# Mutations in a nanobody designed against a bacterial flavin reductase-like protein

The target was a bacterial flavin reductase-like domain-containing protein.

Target sequence: MTRLEIPFDKFSLPVFKSWGSDWFLLTSGDTKTGHYNTMTVAWGSFGVMWQKPFAMVVVRPGRHTYSFMEKYNSFTLSAFGKEQRKALNFCGSKSGRDIDKIKESGITPAPSLKIDAPGFDEAELIIECSKMYYDDFKPGKFLDDSIGRNYPDKDYHRIYFGEIVSISGVEKYIEAEKEK

Starting nanobody, numbered sequentially along the chain: QVQLQESGGGLVQAGGSLRLSCAASGRTISLKVMGWYRQAPGKEREFVATINSNDYTFYADSVKGRFTISRDNAKNTVYLQMNSLKPEDTAVYYCAAWLGPPSDGEFSEGLVDYWGQGTQVTVSS

Modelled complex:
């Protein structure tokens, strides 16, 4: 997959479709040691905070990737085209976390440009992040009553903010130049 | 609110076919995933199949190749075509729906937003 380095102010994507329907792979670990883990994520955001472009993701403590997010200082968010998305779509079984999702998807881990966590050769978009801040959702602060329904086992997500340090992607993720 | 109503269950001989339907009504515009679970007497409810908003499907290993999930967005209806039925497919089949995307790549039974009332499928030998 040939990707272009994208300047932060030229990065563009349909935010609700990308997060809520197409999803990303969240990957943390270290490519050099081969110690990394990945999971599909659909909740998150992009923006500017602390004068830096950021990605925010959330991870439940029971996910295998959680321990990698805790141990390592970086993570990637990867988006894929239609062919790889079919391979990465959810399995609803209780044993889904025991399946090697990477082997089943046919995607290839590859070194990132700026961070230790791997990207994937087949990704259409790779966002490289360095962790800045974390927190936990606190149920006493849920102002919308429906939020608590996501936590029947009180397994509140840990919130991770990462500074975006590199974006590489295919042309559809690059804002078209405006006429002067 | 969303209501789910299953139909199409019944008695069928082994090797036969049935088609289940699940009609969703109410505020259905945001349904991202719908699916089917089943529960045999004395057993835990188990996953059967899901279909997401991009029409991608997932199946339990025990039903792959025999069952097909599909949907009709105009009718807010999800179907489960069950072929080559076996006595071990005997169960109450429940429709399940998630209003928004789950946070990650796993659809947990505990995170289902709406359940149907269930429809009995009985496969005789």
């Amino acid at each position: 997959m040939t990707r272009l380095e994208i300047p932060f102010d030229k990065f563009s994507l349909p935010v609700f479709k990308s997060w809520g329907s197409d999803w990303f792979l969240l990957t943390s670990g270290d490519t050099k040691t081969g110690h990394y883990n990945t999971m599909t994520v659909a909740w998150g955001s992009f923006g500017v905070m602390w004068q830096k472009p950021f990605a925010m993701v959330v991870v439940r403590p029971g996910r295998h990737t959680y321990s990698f997010m805790e141990k390592y200082n970086s993570f990637t968010l990867s988006a894929f085209g239609k062919e790889q998305r079919k391979a990465l779509n959810f399995c609803g079984s209780k044993s889904g976390r025991d399946i090697d999702k990477i082997k089943e998807s046919g995607i290839t881990p590859a070194p990132s440009l700026k961070i230790d966590a791997p990207g994937f050769d087949e990704a259409e978009l790779i966002i490289e992040c360095s962790k800045m801040y974390y927190d936990d959702f606190k149920p006493g602060k849920f102002l919308d009553d429906s939020i608590g329904r996501n936590y029947p086992d009180k397994d509140y997500h840990r919130i991770y903010f990462g500074e975006i340090v590199s974006i590489s992607g295919v042309e559809k993720y690059i804002e078209a130049e405006k006429e002067k | 609110q969303v209501q789910l109503q299953e139909s199409g269950g019944g008695l069928v001989q082994a090797g036969g076919s049935l088609r289940l339907s699940c009609a969703a009504s109410g505020r259905t515009i945001s349904l991202k995933v719908m699916g089917w679970y089943r529960q045999a007497p004395g057993k835990e409810r188990e996953f059967v199949a899901t279909i997401n908003s991009n029409d991608y499907t997932f199946y339990a290993d025990s039903v792959k190749g025999r069952f097909t999930i599909s949907r009709d967005n105009a009718k807010n209806t999800v179907y489960l075509q069950m072929n080559s039925l076996k006595p071990e497919d005997t169960a109450v089949y429940y429709c399940a729906a998630w209003l928004g995307p789950p946070s990650d790549g796993e659809f947990s039974e505990g995170l289902v937003d709406y359940w149907g009332q269930g429809t009995q499928v009985t496969v005789s030998s």

All structures and effects on binding were computed, not measured, with outcomes taken from a prediction model's scoring of the interface.

## E106Y/G110S

The first trial introduced E106Y/G110S into CDR3 and was superior by the score to the starting design, becoming the reference. Binder E106 had only grazed target R63 and F90, whereas Y106 packed against R63, an arrangement that suits an aromatic ring beside arginine. S110 remained peripheral, near target P152 and D153, and binder F58 lost its contact with target N89. The tyrosine was a plausible source of the gain, but neither mutation was tested alone.

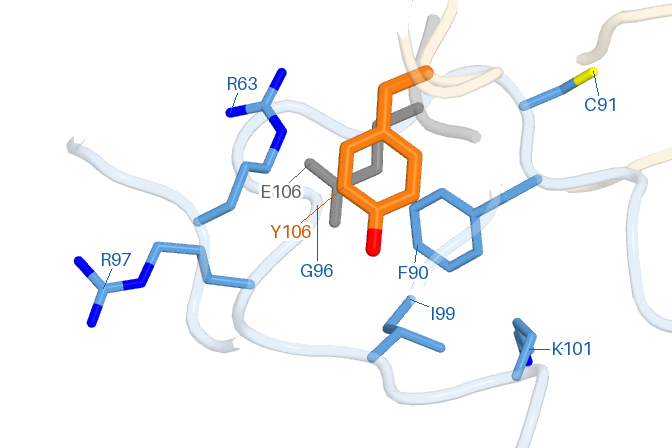
E106Y near target R63 and F90, with the old side chain in gray, the new one in orange and target residues in blue. Only one of the repeated predictions is pictured each time, with dashes for its possible hydrogen bonds; the description keeps to bonds found in a majority of the models.

## T50V/N54Y

The CDR2 pair T50V/N54Y scored as far inferior to the reference. Binder T50 had made no stable contact with the target, and N54 had only brushed target S21. The variant could not be placed reliably, and these sparse contacts did not explain so large a loss.

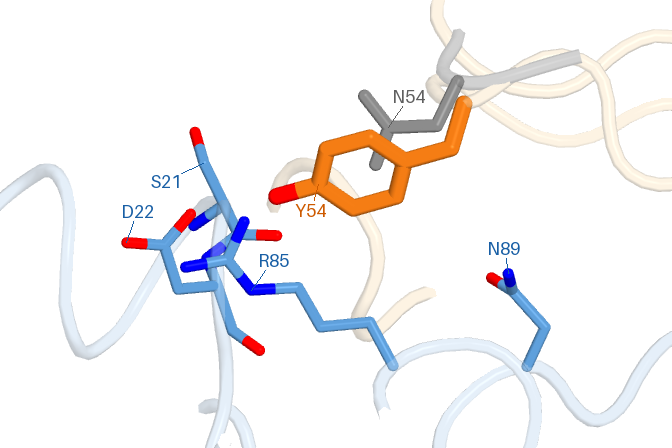
N54Y overlaid on the earlier pose, near target S21, D22 and R85.

## S103F/Y106M

With S103F/Y106M, the design was far inferior by the score, and its binding mode became uncertain. Binder S103 had formed a main-chain hydrogen bond with target A42, rested against W43 and H157, and hydrogen-bonded to H157. Phenylalanine may have been too bulky for this site, although the simultaneous removal of the Y106 ring from target R63 could also have contributed.

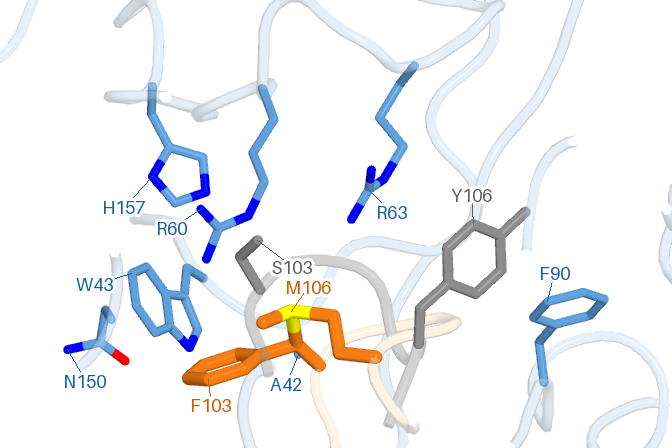
S103F/Y106M overlaid on the earlier pose, with target A42, W43, R63 and H157.

## T50N/S110H

T50N/S110H proved far inferior to the reference and gave no dependable model of the complex. Binder T50 had lacked a steady partner, while S110 had lain just within reach of target P152 and D153. Both trials that altered T50 fared badly, which might reflect a role within the nanobody itself, but each included a second mutation.

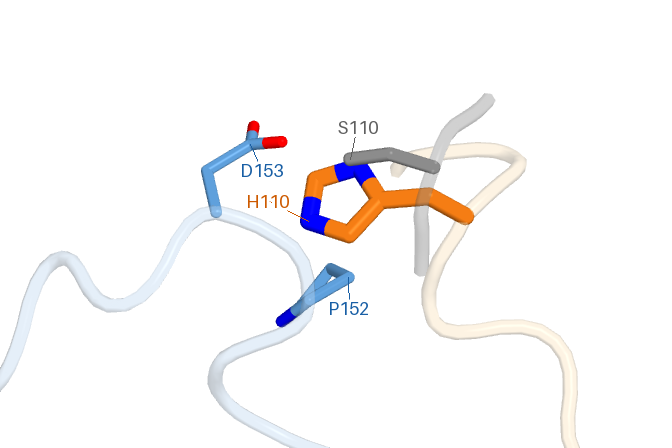
S110H beside target P152 and D153.

## T57L

The single CDR2 mutation T57L was far superior by the score and was carried forward. Threonine had made no persistent target contact, and leucine only skimmed target N89 and F90. New packing appeared elsewhere, however, between binder V33 and target W23 and between binder Y106 and target K94. The benefit may therefore have been indirect, arising from how the binder's loops settled against the target.

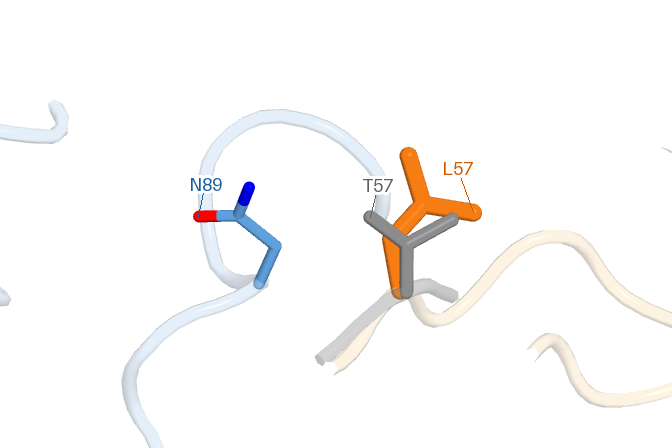
T57L near target N89, with the old binder overlaid on the new pose.

## P101I/S103I

Against the new reference, P101I/S103I was far inferior, with no well-defined pose. Binder P101 had packed against target G20 and hydrogen-bonded through its backbone to W43, while S103 had engaged target A42, W43 and H157. The two branched side chains removed both proline's constraint on the backbone and serine's small hydroxyl group, and either change could have unseated CDR3.

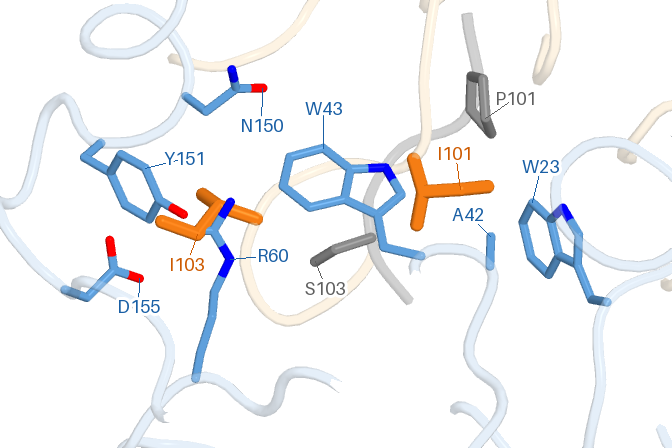
P101I/S103I superimposed on the earlier pose, near target W23, A42 and W43.

## P102I

By the score, P102I was far inferior to the reference. Isoleucine packed against target W23, as proline had. The model even gained contacts, with binder F47 against target G92, binder F58 against target F90, and a main-chain hydrogen bond from binder Y59 to target G92. The contacts thus did not account for the result; one possibility is that proline's rigidity helped to shape CDR3.

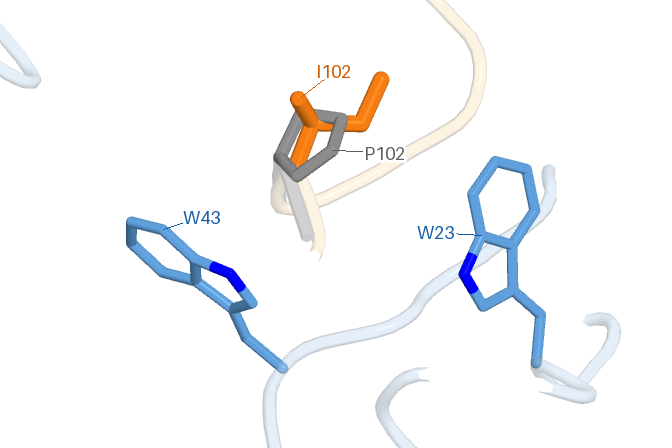
P102I beside target W23 and W43.

## D104W

D104W gave a design far inferior by the score, for which no reliable pose emerged. Binder D104 had packed against target M39 and R63 and formed a salt bridge with R63. Tryptophan removed the negative charge and added considerable bulk. This single mutation showed that the position was sensitive, although it did not distinguish the lost ion pair from crowding.

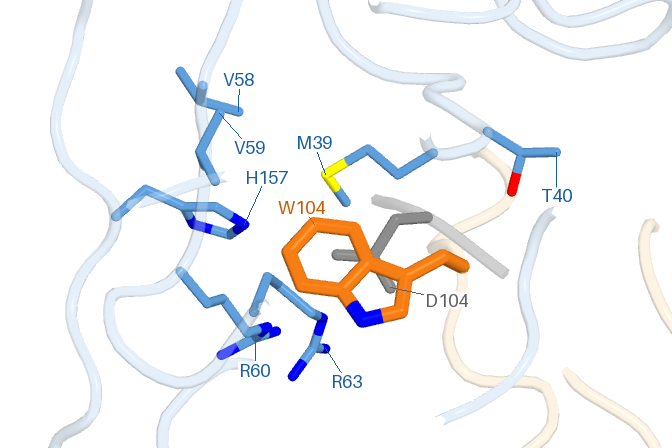
D104W overlaid on the earlier pose, among target M39, R60 and R63.

## P101I/D104L

The combination P101I/D104L was far inferior to the reference and left the complex poorly defined. Leucine is much closer to aspartate in size than tryptophan is, but it likewise cannot form a salt bridge with target R63. The outcome was consistent with a need for that charge, though the replacement of P101, which had contacted target G20 and W43, confounded the comparison.

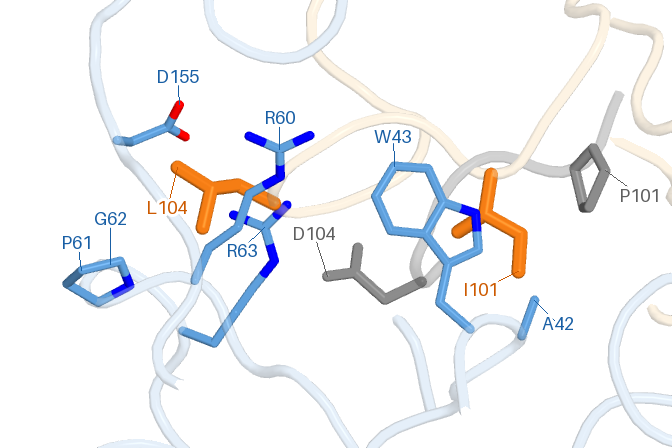
P101I/D104L superimposed on the earlier pose, with target W43, R60 and R63.

## K32Q/S103F

Pairing mutations in CDR1 and CDR3, K32Q/S103F scored as far inferior and could not be positioned with confidence. Binder K32 had made only glancing contact with target S21, whereas S103 had been closely held by target A42, W43 and H157. Both variants carrying F103 had now lost a defined pose, which pointed to the phenylalanine without isolating it.

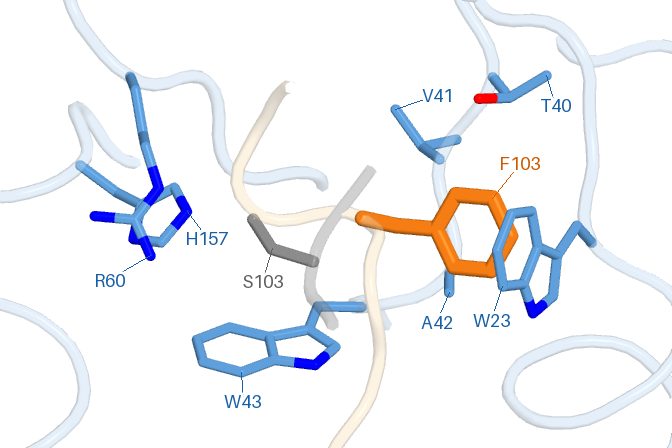
S103F overlaid on the earlier pose, near target A42, W43 and H157.

## L57Y

L57Y was far inferior by the score. Leucine had lightly touched target N89 and F90; with tyrosine, a backbone hydrogen bond to N89 formed, but the neighbouring binder residue F58 lost its packing against target W23. As with T57L, this position seemed to act through other residues, and the added hydrogen bond apparently did not compensate for the lost aromatic contact.

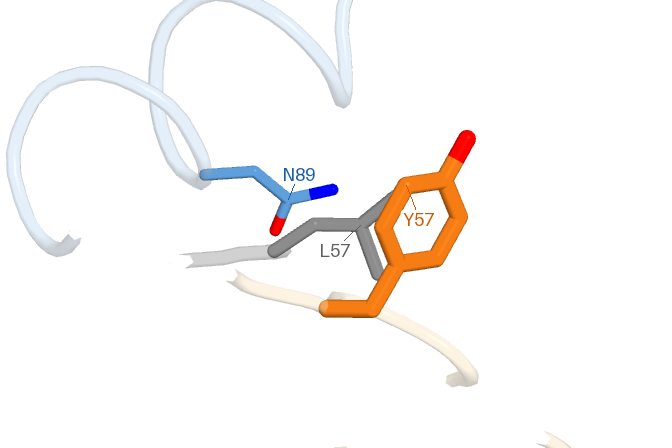
L57Y beside target N89.

## N54G/Y56W

The CDR2 mutations N54G/Y56W were superior by the score, and the variant became the reference. Binder N54 had packed against target S21 and hydrogen-bonded to D22, whereas G54 used its backbone to hydrogen-bond to target R85 and the main chain of S21. Binder Y56 had lain against target W23, R85 and L88. W56 kept R85 and L88 and exchanged W23 for L25, T40 and F80, while binder F58 gained packing against target F90.

The larger indole plausibly filled this mostly hydrophobic patch more completely, and glycine may have let the loop approach more closely. Their contributions were not separated.

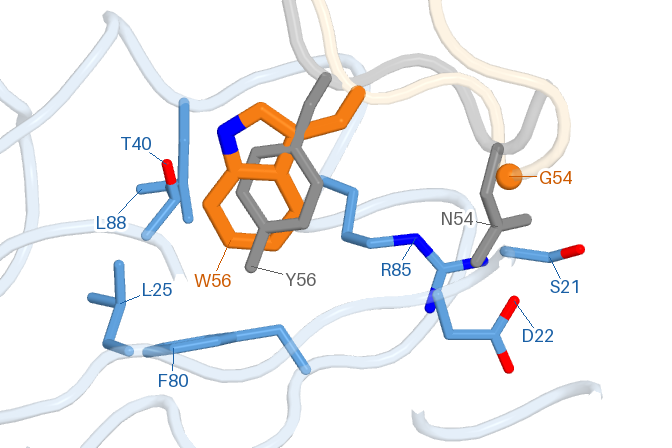
N54G/Y56W among target S21, D22, L25, T40, F80, R85 and L88.

## S53W

Introducing S53W made the design far inferior to the updated reference. Binder S53 had hydrogen-bonded to target S21, whereas tryptophan packed against G20 and S21 and the nanobody shifted on the target. Binder V33 and N52 both lost their packing against target W23, and G54 lost its main-chain bond to target S21. The large ring probably displaced a loop that had fitted closely with serine.

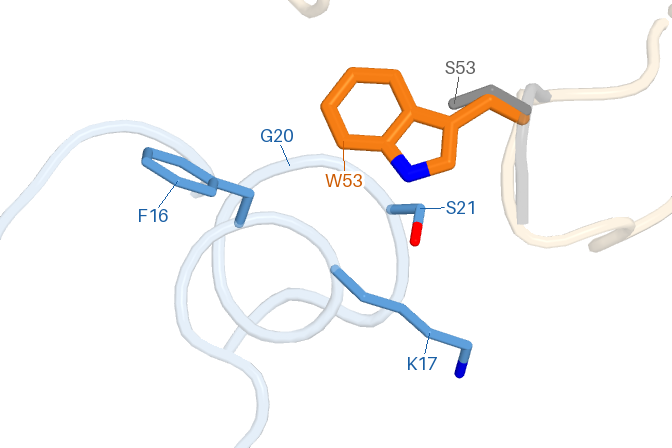
S53W near target G20 and S21, with the old binder overlaid on the new pose.

## L57D/D104L

The score placed L57D/D104L as far inferior, and no convincing complex was predicted. Binder L57 had sat at the fringe of target R85, K86, L88 and F90, while D104 had paired with target R63. Loss of that salt bridge fitted the earlier results at position 104, so little could be concluded about aspartate at 57.

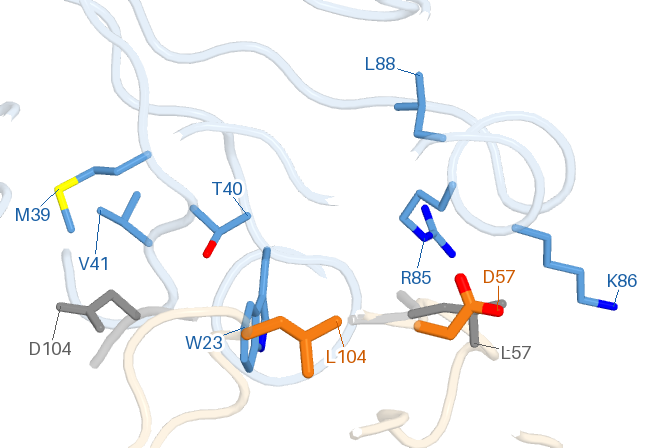
L57D/D104L overlaid on the earlier pose, with target M39, R85, K86 and L88.

## P101T/S103D

P101T/S103D was inferior by the score, though less severely than earlier variants at these positions. Binder T101 retained the packing against target G20 and the backbone bond to W43, and added hydrogen bonds to W23 and the G20 backbone, but lacked proline's packing against A42. D103 preserved the contacts of serine and added a salt bridge with target R60; another formed between binder D61 and target K101.

Small polar residues thus appeared easier to accommodate here than larger hydrophobic ones. The added bonds nevertheless brought no net gain, perhaps because of greater loop flexibility or the cost of burying a charge.

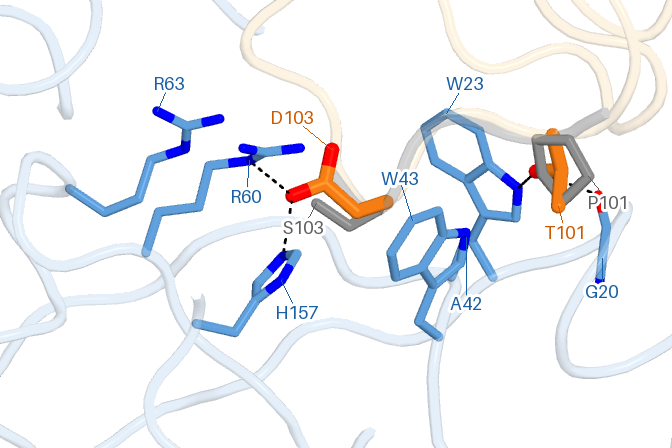
P101T/S103D with target G20, W23, W43, R60 and H157.

## G54Q/F58Q

Relative to the reference, G54Q/F58Q was far inferior. Binder Q54 packed against target S21 and D22 and hydrogen-bonded to R85, but lacked glycine's main-chain bond to S21. F58 had contacted target W23, T40 and F90, of which Q58 kept only F90. Binder S53 also lost its hydrogen bond to target S21, D55 its salt bridge with target K82, and W56 its packing against target F80. Together, the mutations appeared to loosen much of CDR2.

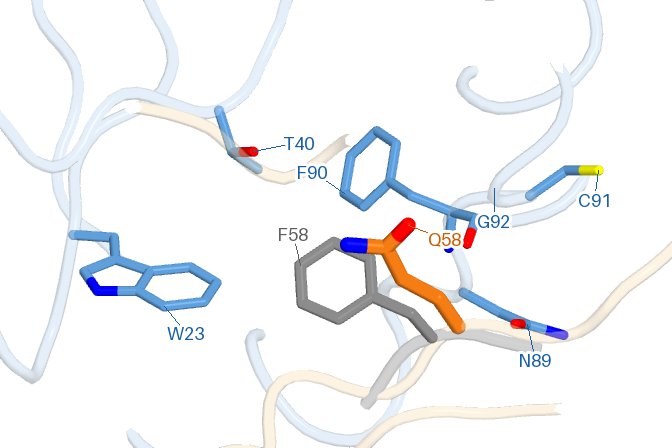
F58Q near target W23, T40 and F90.

## N52S/L111D

N52S/L111D yielded a design inferior by the score. Binder S52 still packed against target W23 but lacked the hydrogen bond that N52 had made to the S21 backbone. Target S21 also lost its bond with binder S53 and gained one with K32. In CDR3, L111 had rested against target N150 and P152, whereas D111 found no lasting partner, in keeping with a carboxylate being poorly suited to a proline surface. Either mutation could have caused the decline.

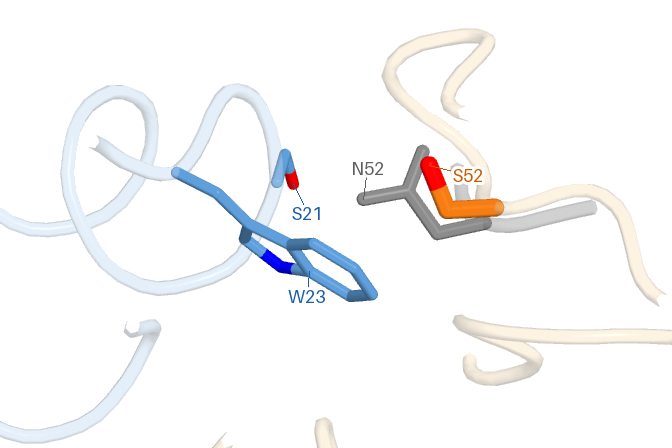
N52S beside target S21 and W23.

## L57V/D104T

L57V/D104T scored as far inferior, and its placement on the target was unresolved. Binder L57 had made only marginal contacts, whereas D104 had engaged target M39 and R63. Threonine is small and polar but uncharged, so the result again suggested a need for the carboxylate, with the caveat that position 57 was itself sensitive.

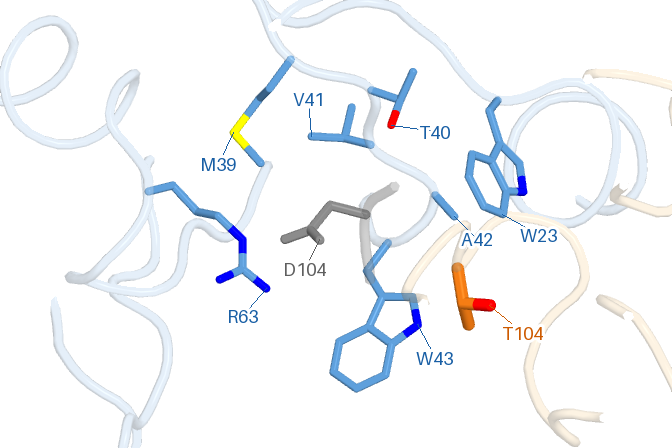
D104T superimposed on the earlier pose, near target M39, T40 and R63.

## The final design and what the predictions favored

The best design carried N54G/Y56W/T57L/E106Y/G110S. It was far superior by the score to the starting nanobody, and its interface was predicted with confidence.

Final sequence: QVQLQESGGGLVQAGGSLRLSCAASGRTISLKVMGWYRQAPGKEREFVATINSGDWLFYADSVKGRFTISRDNAKNTVYLQMNSLKPEDTAVYYCAAWLGPPSDGYFSESLVDYWGQGTQVTVSS

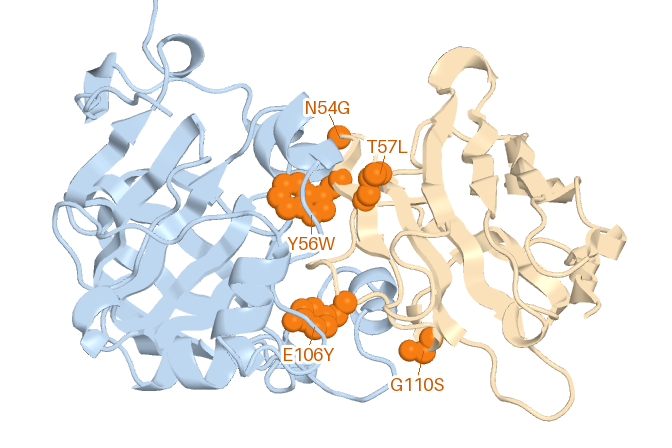
The final complex, with the target in pale blue, the binder in pale orange and side chains that differ from the start as orange spheres.

In CDR3, the predictions favored prolines at 101 and 102, a small polar serine at 103 against target A42, W43 and H157, and aspartate at 104 paired with target R63. Binder G105 hydrogen-bonded through its backbone to target T40. Aromatic or hydrophobic side chains completed this surface, with Y106 against target M39, R63, S93 and K94, and L111 against target N150 and P152.

In CDR2, they favored the compact N52, S53 and G54 for hydrogen bonding to target S21, with the acidic D55 opposite target K82 and a large aromatic at 56 against target L25, F80 and L88. Leucine was preferred to threonine or tyrosine at 57, despite its slight contacts. Binder V33, N52, F58 and F107 converged on target W23, drawing all three CDRs onto one residue.

The predictions disfavored bulk at 53 and probably at 103, every tested replacement of D104, and variants that gave up the CDR3 prolines or made F58 or L111 polar. Preserving the close fit of the loops generally appeared to matter more for predicted binding than adding individual contacts.